# Reading a nanobody interface with SdhE

## The starting design

The starting design is a nanobody (VHH) of 120 residues, and its target is the FAD assembly factor SdhE from Gammaproteobacteria.

Target sequence: MTSISKIRWQCRRGMRELDELLSSYLENKYQETSDKEKIAFNELLELSDPELVKLLLTPYQSDVPLINEMVGKIKKTKL

Starting nanobody: QVQLQESGGGLVQAGGSLRLSCAASGSTSSIRAMGWYRQAPGKEREFVAGINIFGSISYADSVKGRFTISRDNDTVYLQMNSLKPEDTAVYYCAASRFIMLRDERRYPYWGQGTQVTVSS

Structure prediction before any mutation:
């Protein structure tokens, strides 16, 4: 659990739309998710900002269903 | 500290089949995806197929329907059917700590490659 402050730091991209989506998911859902889901979220945080915009702010779907499910959950948490 | 060893390459006639294997050793618990890339002479290395620990699979369009990737523990296989001369390349096994399959830059571990030659 030493990584929660690292994860929170990684959620701050400097772009309002990304910051709101990522931080809302982290604070409201992340801690109660499975290890599989935590892996998917942490992998998303390793992406560049343009790739995050593509996944989170456009209709794009990756080749990996778990990533697409995670993106869906992040979008729903803001709602 | 992951080592990858490919095997199964060789010379085959067009329309034939080969099965490539890649065995991972070392710190393999950190591997979340394995895949195959290939490089033909004078061309850039390209993605062929990948598989992750959750069973997601991706193929390049050029091999879809002809190649099948599978995994058994720390060994990944590529069954290559209906081979064509344009499949001639050095095939590289690669391993990643990420579940995403396509971005070559996310694969820090690579084998030395195995030659596949498809004659017409």
């Amino acid at each position: 659990m030493t990584s929660i402050s690292k994860i929170r730091w990684q959620c701050r991209r400097g772009m309002r739309e990304l910051d709101e989506l990522l931080s809302s998911y982290l604070e409201n859902k992340y801690q109660e998710t499975s290890d599989k889901e935590k892996i998917a979220f942490n992998e998303l945080l390793e992406l560049s900002d343009p790739e995050l915009v593509k996944l989170l702010l456009t209709p794009y779907q990756s080749d990996v269903p778990l990533i697409n499910e995670m993106v869906g959950k992040i979008k729903k948490t803001k709602l | 500290q992951v080592q990858l060893q490919e095997s199964g390459g060789g010379l085959v006639q067009a329309g034939g089949s080969l099965r490539l294997s890649c065995a991972a050793s070392g710190s393999t618990s950190s591997i979340r995806a394995m895949g195959w890339y290939r490089q033909a002479p004078g061309k850039e290395r390209e993605f062929v197929a990948g598989i992750n620990i959750f069973g997601s699979i991706s193929y390049a369009d050029s091999v879809k329907g002809r190649f099948t990737i599978s995994r058994d523990n720390d060994t990944v296989y590529l069954q290559m059917n209906s081979l064509k001369p344009e499949d001639t390349a050095v095939y590289y096994c690669a391993a990643s700590r990420f579940i995403m399959l396509r971005d070559e830059r996310r694969y820090p571990y690579w084998g030395q490659g195995t030659q596949v030659t498809v004659s017409s």

Numbering runs sequentially along each chain, not by an antibody scheme. Every structure here is computed rather than measured, and each effect on binding is a computational judgment of the predicted interface.

The nanobody sits on a largely helical surface. Its CDR3 residues F98, I99, M100 and L101 cover target E43, E46, L47, V64, L66 and I67, while its R102 and R106 form salt bridges with target D63 and E51. From CDR2, F54 rests on target K36, I39 and L66, and S58 hydrogen-bonds to target D63. From CDR1, R32 leans on target I39.

Each step mutates the nanobody and is compared with the reference, the best design so far.

## Across the binding loops

Q: Step 1 changes S to R at position 56, which grazes target V64 and P65, and F to M at position 98, which lies against target E43 and E46. Is this a weaker or stronger partner?

A: Weaker, the prediction suggests. R56 meets target P65 and hydrogen-bonds to the D63 backbone, and M98 keeps both glutamate contacts, but nanobody L101 leaves target V64. Flexible methionine may replace a flat ring poorly, though neither mutation is isolated.

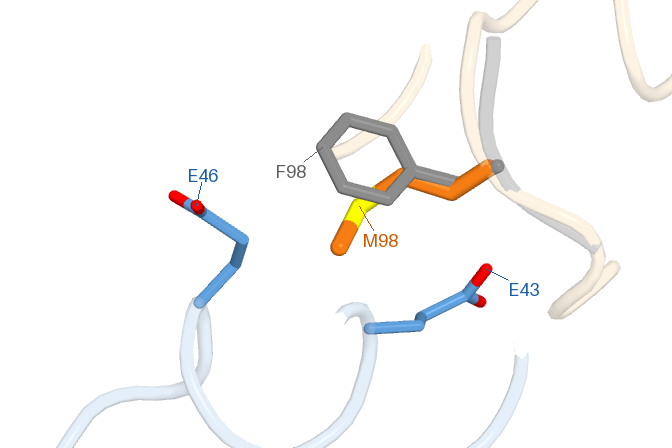
F to M at position 98 beside target E43 and E46, with the old side chain gray, the new one orange and target residues blue. Each close-up shows one of several predicted models, with close polar atoms joined by dashes; the text follows the consensus of the predictions, so the two can differ.

Q: Step 2 changes N to Y at position 52, which brushes target V64, and M to F at position 100, which contacts target L47 and I67 and bonds to E43 through its backbone. What's the binding verdict?

A: Unfavorable: much weaker predicted binding. The variant has no reliable placement, so its contacts cannot be read. Either bulky ring might crowd the interface.

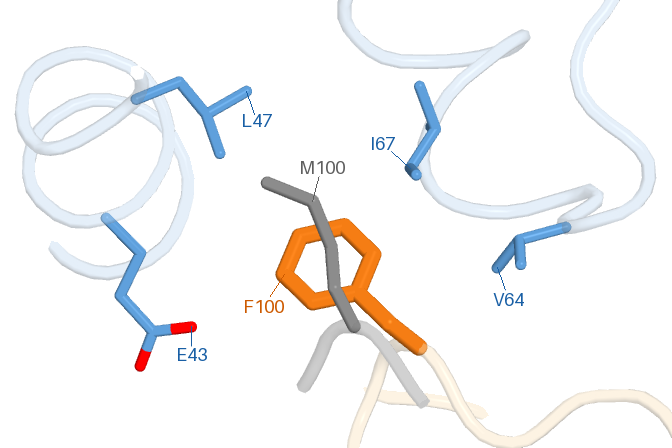
M to F at position 100, with target E43, L47, V64 and I67.

Q: Step 3 changes F to P at position 54, which rests on target K36, I39 and L66, and S to F at position 58, which hydrogen-bonds to target D63. Keep, cut, or indifferent?

A: Cut; predicted binding worsens sharply, and the nanobody's position becomes uncertain. Proline removes a broad ring and constrains the loop, while phenylalanine lacks serine's hydroxyl. Either could contribute.

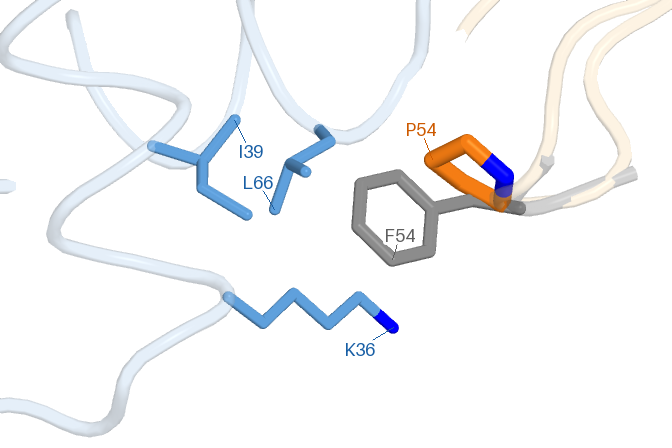
F to P at position 54, overlaid on the earlier pose, with target K36, I39 and L66.

Q: Step 4 changes R to M at position 32, which leans on target I39, and R to W at position 106, which pairs with target E51. Is this likely to harm binding?

A: Yes, severe harm is predicted, and no dependable pose emerges. Losing two positive charges plausibly matters against such an acidic surface.

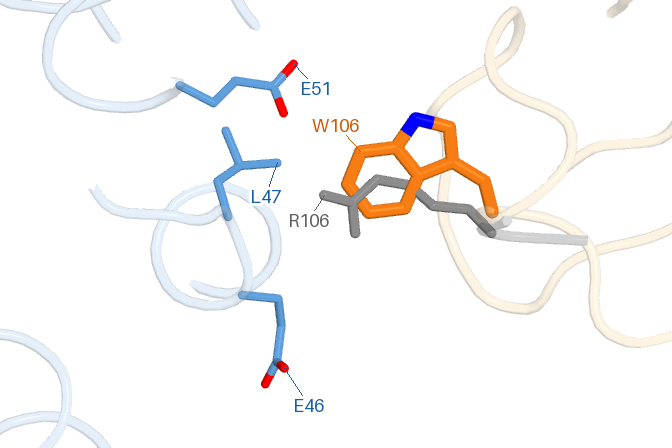
R to W at position 106, overlaid on the earlier pose, with target E46, L47 and E51.

## The acidic patch and its neighbors

Q: Step 5 changes F to L at position 98, next to target E43 and E46, and R to Y at position 106, the salt-bridge partner of target E51. Is the variant a weaker or stronger partner?

A: Weaker, as modelled. L98 keeps both contacts, but Y106 trades the salt bridge for contact with target L47. Nanobody R32 gains a salt bridge to target E43, while nanobody M100 loses its backbone bond there. The new contacts apparently fail to repay the losses.

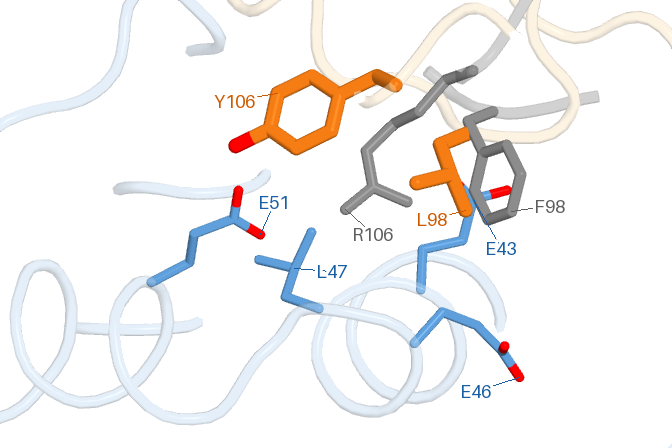
F to L at position 98 and R to Y at position 106, with target E43, E46, L47 and E51.

Q: Step 6 changes I to T at position 57, which has no lasting target contact, and M to L at position 100, which sits on target L47 and I67. What's the verdict?

A: Indifferent: no real change is predicted, and the reference stays. T57 only skims target D63. L100 keeps the old contacts, including the backbone bond to target E43, and adds V64. A similarly sized hydrophobic side chain seems tolerable in this setting.

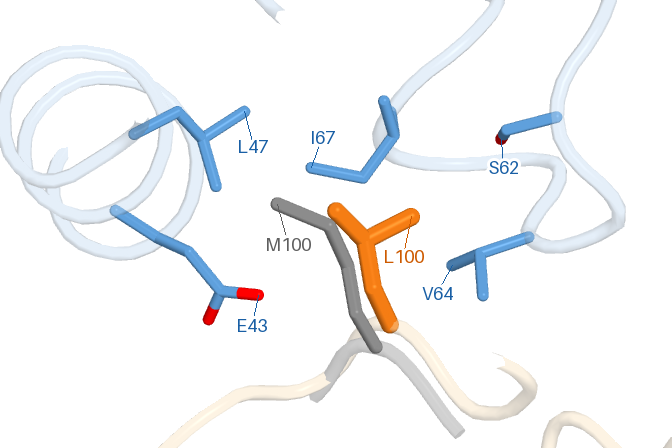
M to L at position 100, with target E43, L47, S62, V64 and I67.

Q: Step 7 changes F to P at position 54, on target K36, I39 and L66, and R to K at position 106, paired with target E51. Keep, cut, or indifferent?

A: Cut; computed binding falls steeply, with no trustworthy pose. Lysine preserves the charge, which casts suspicion on the proline, although lysine may also lack arginine's reach and bonding geometry.

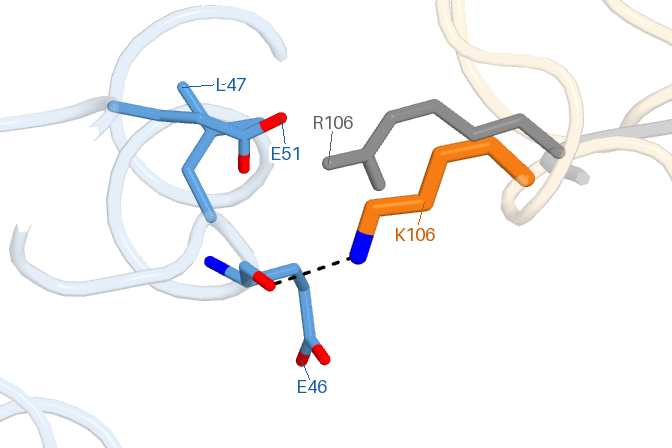
R to K at position 106, with target E46, L47 and E51.

Q: Step 8 changes F to G at position 54 and R to T at position 106, residues that hold the same target K36, I39 and L66 patch and E51 salt bridge. Is harm likely?

A: Yes, predicted binding is far weaker, and the complex is again unresolved. Glycine offers no side chain and threonine no charge, so two anchors probably vanish together.

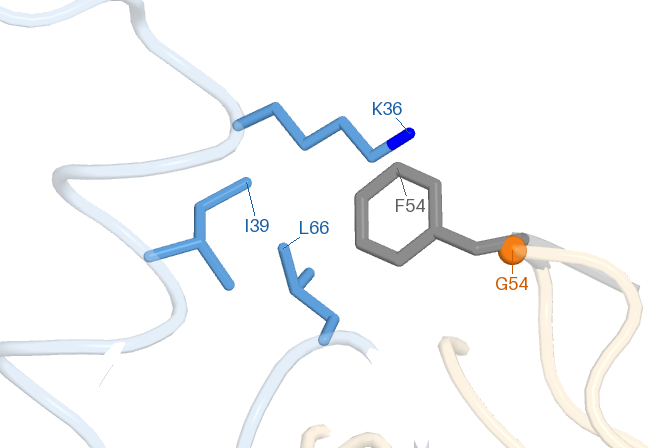
F to G at position 54, overlaid on the earlier pose, with target K36, I39 and L66.

## The middle of CDR3

Q: Step 9 changes I to L at position 99, which touches target E43, V64, L66 and I67, and L to M at position 101, which touches target V64. Is this a weaker or stronger partner?

A: Stronger, by prediction, and both mutations enter the reference. L99 sits against target A40 and E43, retaining the backbone bond to E43. M101 lies against target D63 and bonds to it through its backbone, and nanobody M100 reaches target V64. The loop may seat better, even though nanobody S58 loses its hydrogen bond and R102 its salt bridge to target D63.

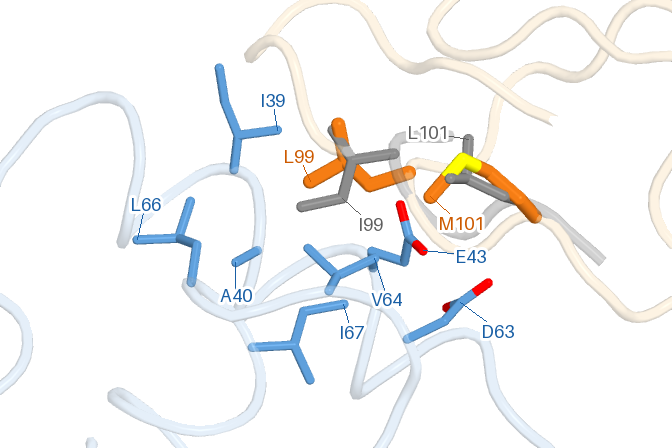
I to L at position 99 and L to M at position 101, with target residues including A40, E43, D63 and V64.

Q: Step 10 changes L to D at position 99, against target A40 and E43, and R to T at position 105, which has no stable target contact. What's the verdict?

A: Unfavorable: far weaker binding is expected, with no settled pose. Aspartate would put negative charge beside target E43, and losing the arginine makes the loop more negative still.

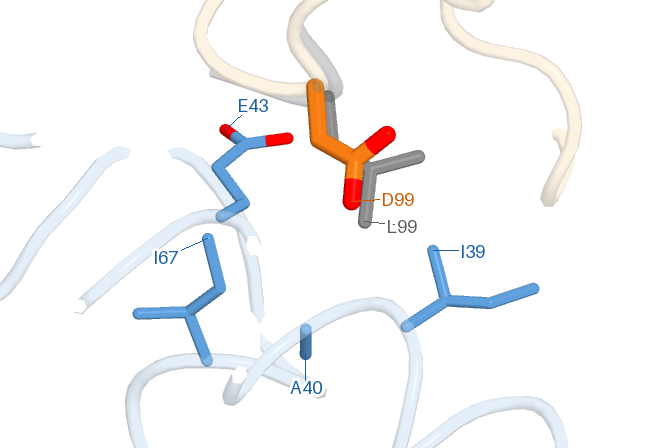
L to D at position 99, overlaid on the earlier pose, with target I39, A40, E43 and I67.

## CDR2 and the surface around L66

Q: Step 11 changes T to I at position 28, which makes no regular target contact, and S to Y at position 56, which grazes target V64 and P65. Keep, cut, or indifferent?

A: Keep; predicted binding improves, and both mutations join the reference. Y56 spreads over target V64, P65 and L66, while nanobody F98 gains target L47 and M100 gains target S62. I28 stays clear of the target, so a ring covering this nonpolar patch is the likelier cause.

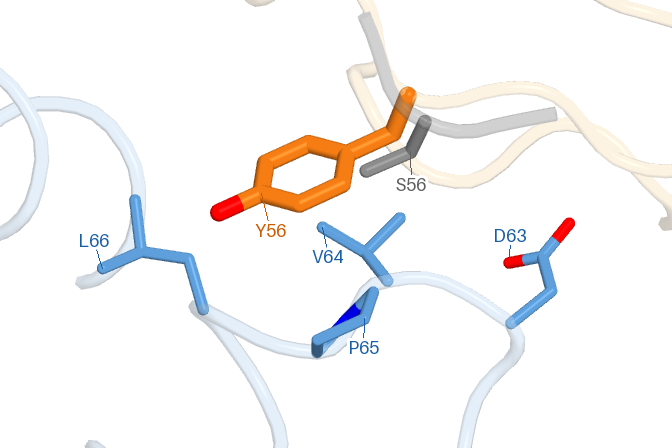
S to Y at position 56, with target D63, V64, P65 and L66.

Q: Step 12 changes F to P at position 54, still on target K36, I39 and L66, and R to A at position 105, which lightly touches target E51. Is this likely to be harmful?

A: Yes, very harmful in the prediction. Neither new residue holds a target contact, nanobody L99 leaves target A40, and M101 stops resting on target D63. Losing the ring plausibly loosens the neighboring loop too.

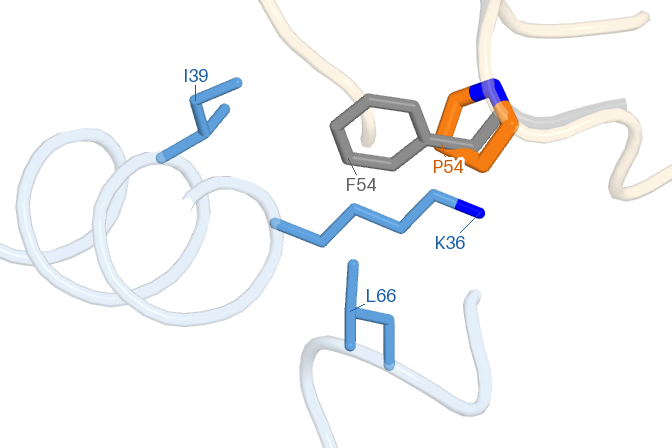
F to P at position 54, with target K36, I39 and L66.

Q: Step 13 changes F to Y at position 54, on target K36, I39 and L66, and F to Y at position 98, on target E43, E46 and L47. Is the variant a weaker or stronger partner?

A: Weaker, the calculation indicates. Y54 loses target I39, and Y98 hydrogen-bonds to target E46 but loses L47. Each added hydroxyl may pull its ring away from a hydrophobic neighbor.

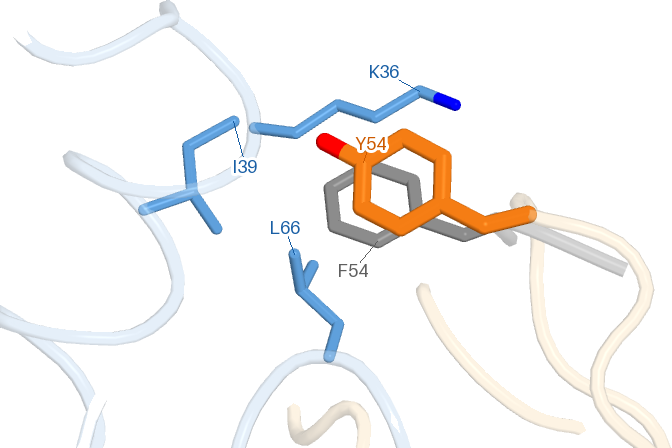
F to Y at position 54, with target K36, I39 and L66.

## The charged rim and the hydrophobic center

Q: Step 14 changes R to Q at position 102, which lies against target D63 and bonds to it through the backbone, and D to N at position 103, whose negative charge is near target E51. What's the verdict?

A: Indifferent: predicted binding hardly moves, so the reference stands. Q102 keeps only the backbone bond, and N103 skims target E51. Relief of repulsion may offset the lost arginine contact, or both may matter little.

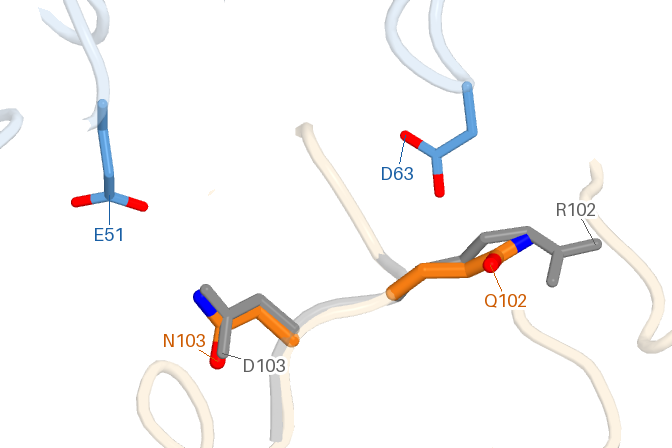
R to Q at position 102 and D to N at position 103, with target E51 and D63.

Q: Step 15 changes R to K at position 32, now only brushing target I39 and E43, and P to V at position 108, which has no consistent target contact. Keep, cut, or indifferent?

A: Keep; modelled binding improves, and the reference takes both mutations. K32 settles against target I39, while V108 remains off the target. Lysine may fit better or valine may relax CDR3, but the contacts explain little.

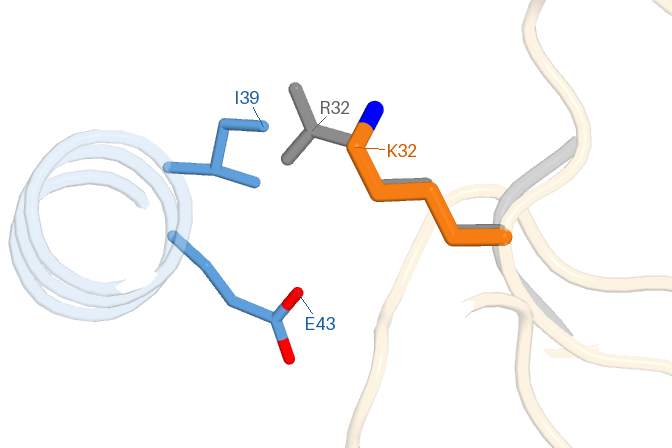
R to K at position 32, with target I39 and E43.

Q: Step 16 changes F to L at position 98, on target E43 and E46, and M to L at position 100, which now spans target E43, L47, S62, V64 and I67. Is harm likely?

A: Yes, a large loss is predicted. L98 gives up target E46, and L100 keeps its backbone bond but no longer presses against target E43 or S62. Leucine at 100 seemed tolerated in step 6, so the lost ring may matter more, or methionine's reach may count in the altered loop.

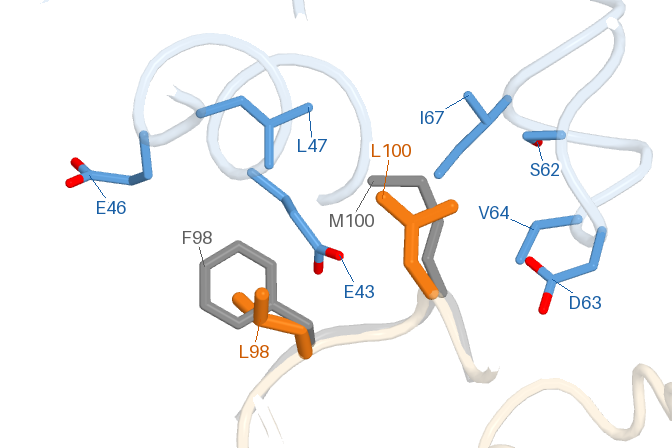
M to L at position 100 and F to L at position 98, with target residues including E43, E46, L47 and S62.

Q: Step 17 changes K to G at position 32, on target I39, and F to L at position 54, on target K36, I39 and L66. Is this a weaker or stronger partner?

A: Much weaker, according to the prediction. G32 loses contact and L54 retains only target K36. Nanobody R97 gains a salt bridge to target E46, but M100 loses its hold on target E43. Uncovering target I39 and L66 probably costs more than the rearrangement recovers.

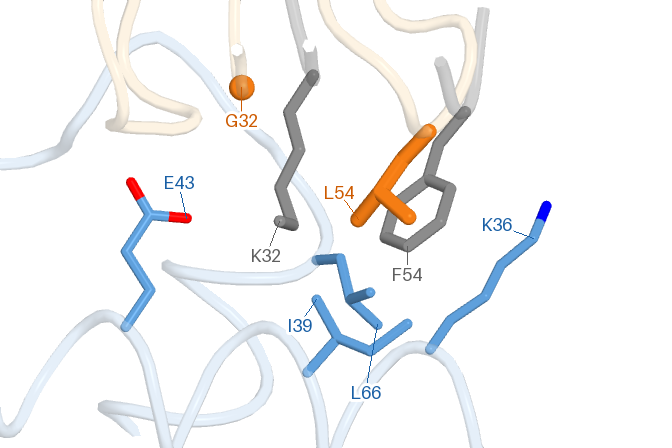
F to L at position 54 and K to G at position 32, with target K36, I39, E43 and L66.

## The assembled interface

The best design combines the mutations of steps 9, 11 and 15, giving I28, K32, Y56, L99, M101 and V108. Its interface is confidently modelled, and its predicted binding is far better than the starting design's.

Final nanobody: QVQLQESGGGLVQAGGSLRLSCAASGSISSIKAMGWYRQAPGKEREFVAGINIFGYISYADSVKGRFTISRDNDTVYLQMNSLKPEDTAVYYCAASRFLMMRDERRYVYWGQGTQVTVSS

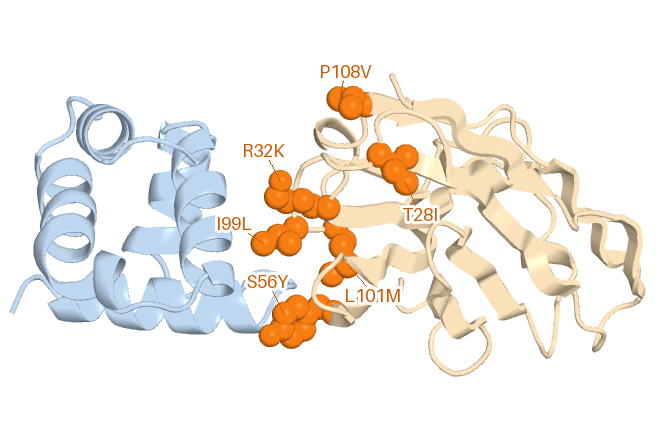
The final complex, with the target pale blue, the nanobody pale orange and side chains that differ from the start as orange spheres.

## What SdhE wants from a binder

The predictions favor aromatic cover from CDR2: F54 on target K36, I39 and L66, and Y56 on target V64, P65 and L66. From CDR1, K32 adds contact with target I39.

In CDR3 they favor F98 against target E43 and E46, followed by flexible or leucine-sized hydrophobic side chains. Nanobody L99 meets target A40, M100 reaches target L47, V64 and I67, and both offer backbone bonds to target E43. Nanobody M101 and R102 do likewise for target D63. At the rim, nanobody R105 and R106 form salt bridges with target E51.

The predictions argue against replacing nanobody F54, F98 or R106, placing an acid at position 99, or adding bulky rings at positions 52 and 100 together. Since mutations always come in pairs, these preferences are inferences, best supported where the pattern repeats, as at positions 54, 98 and 106.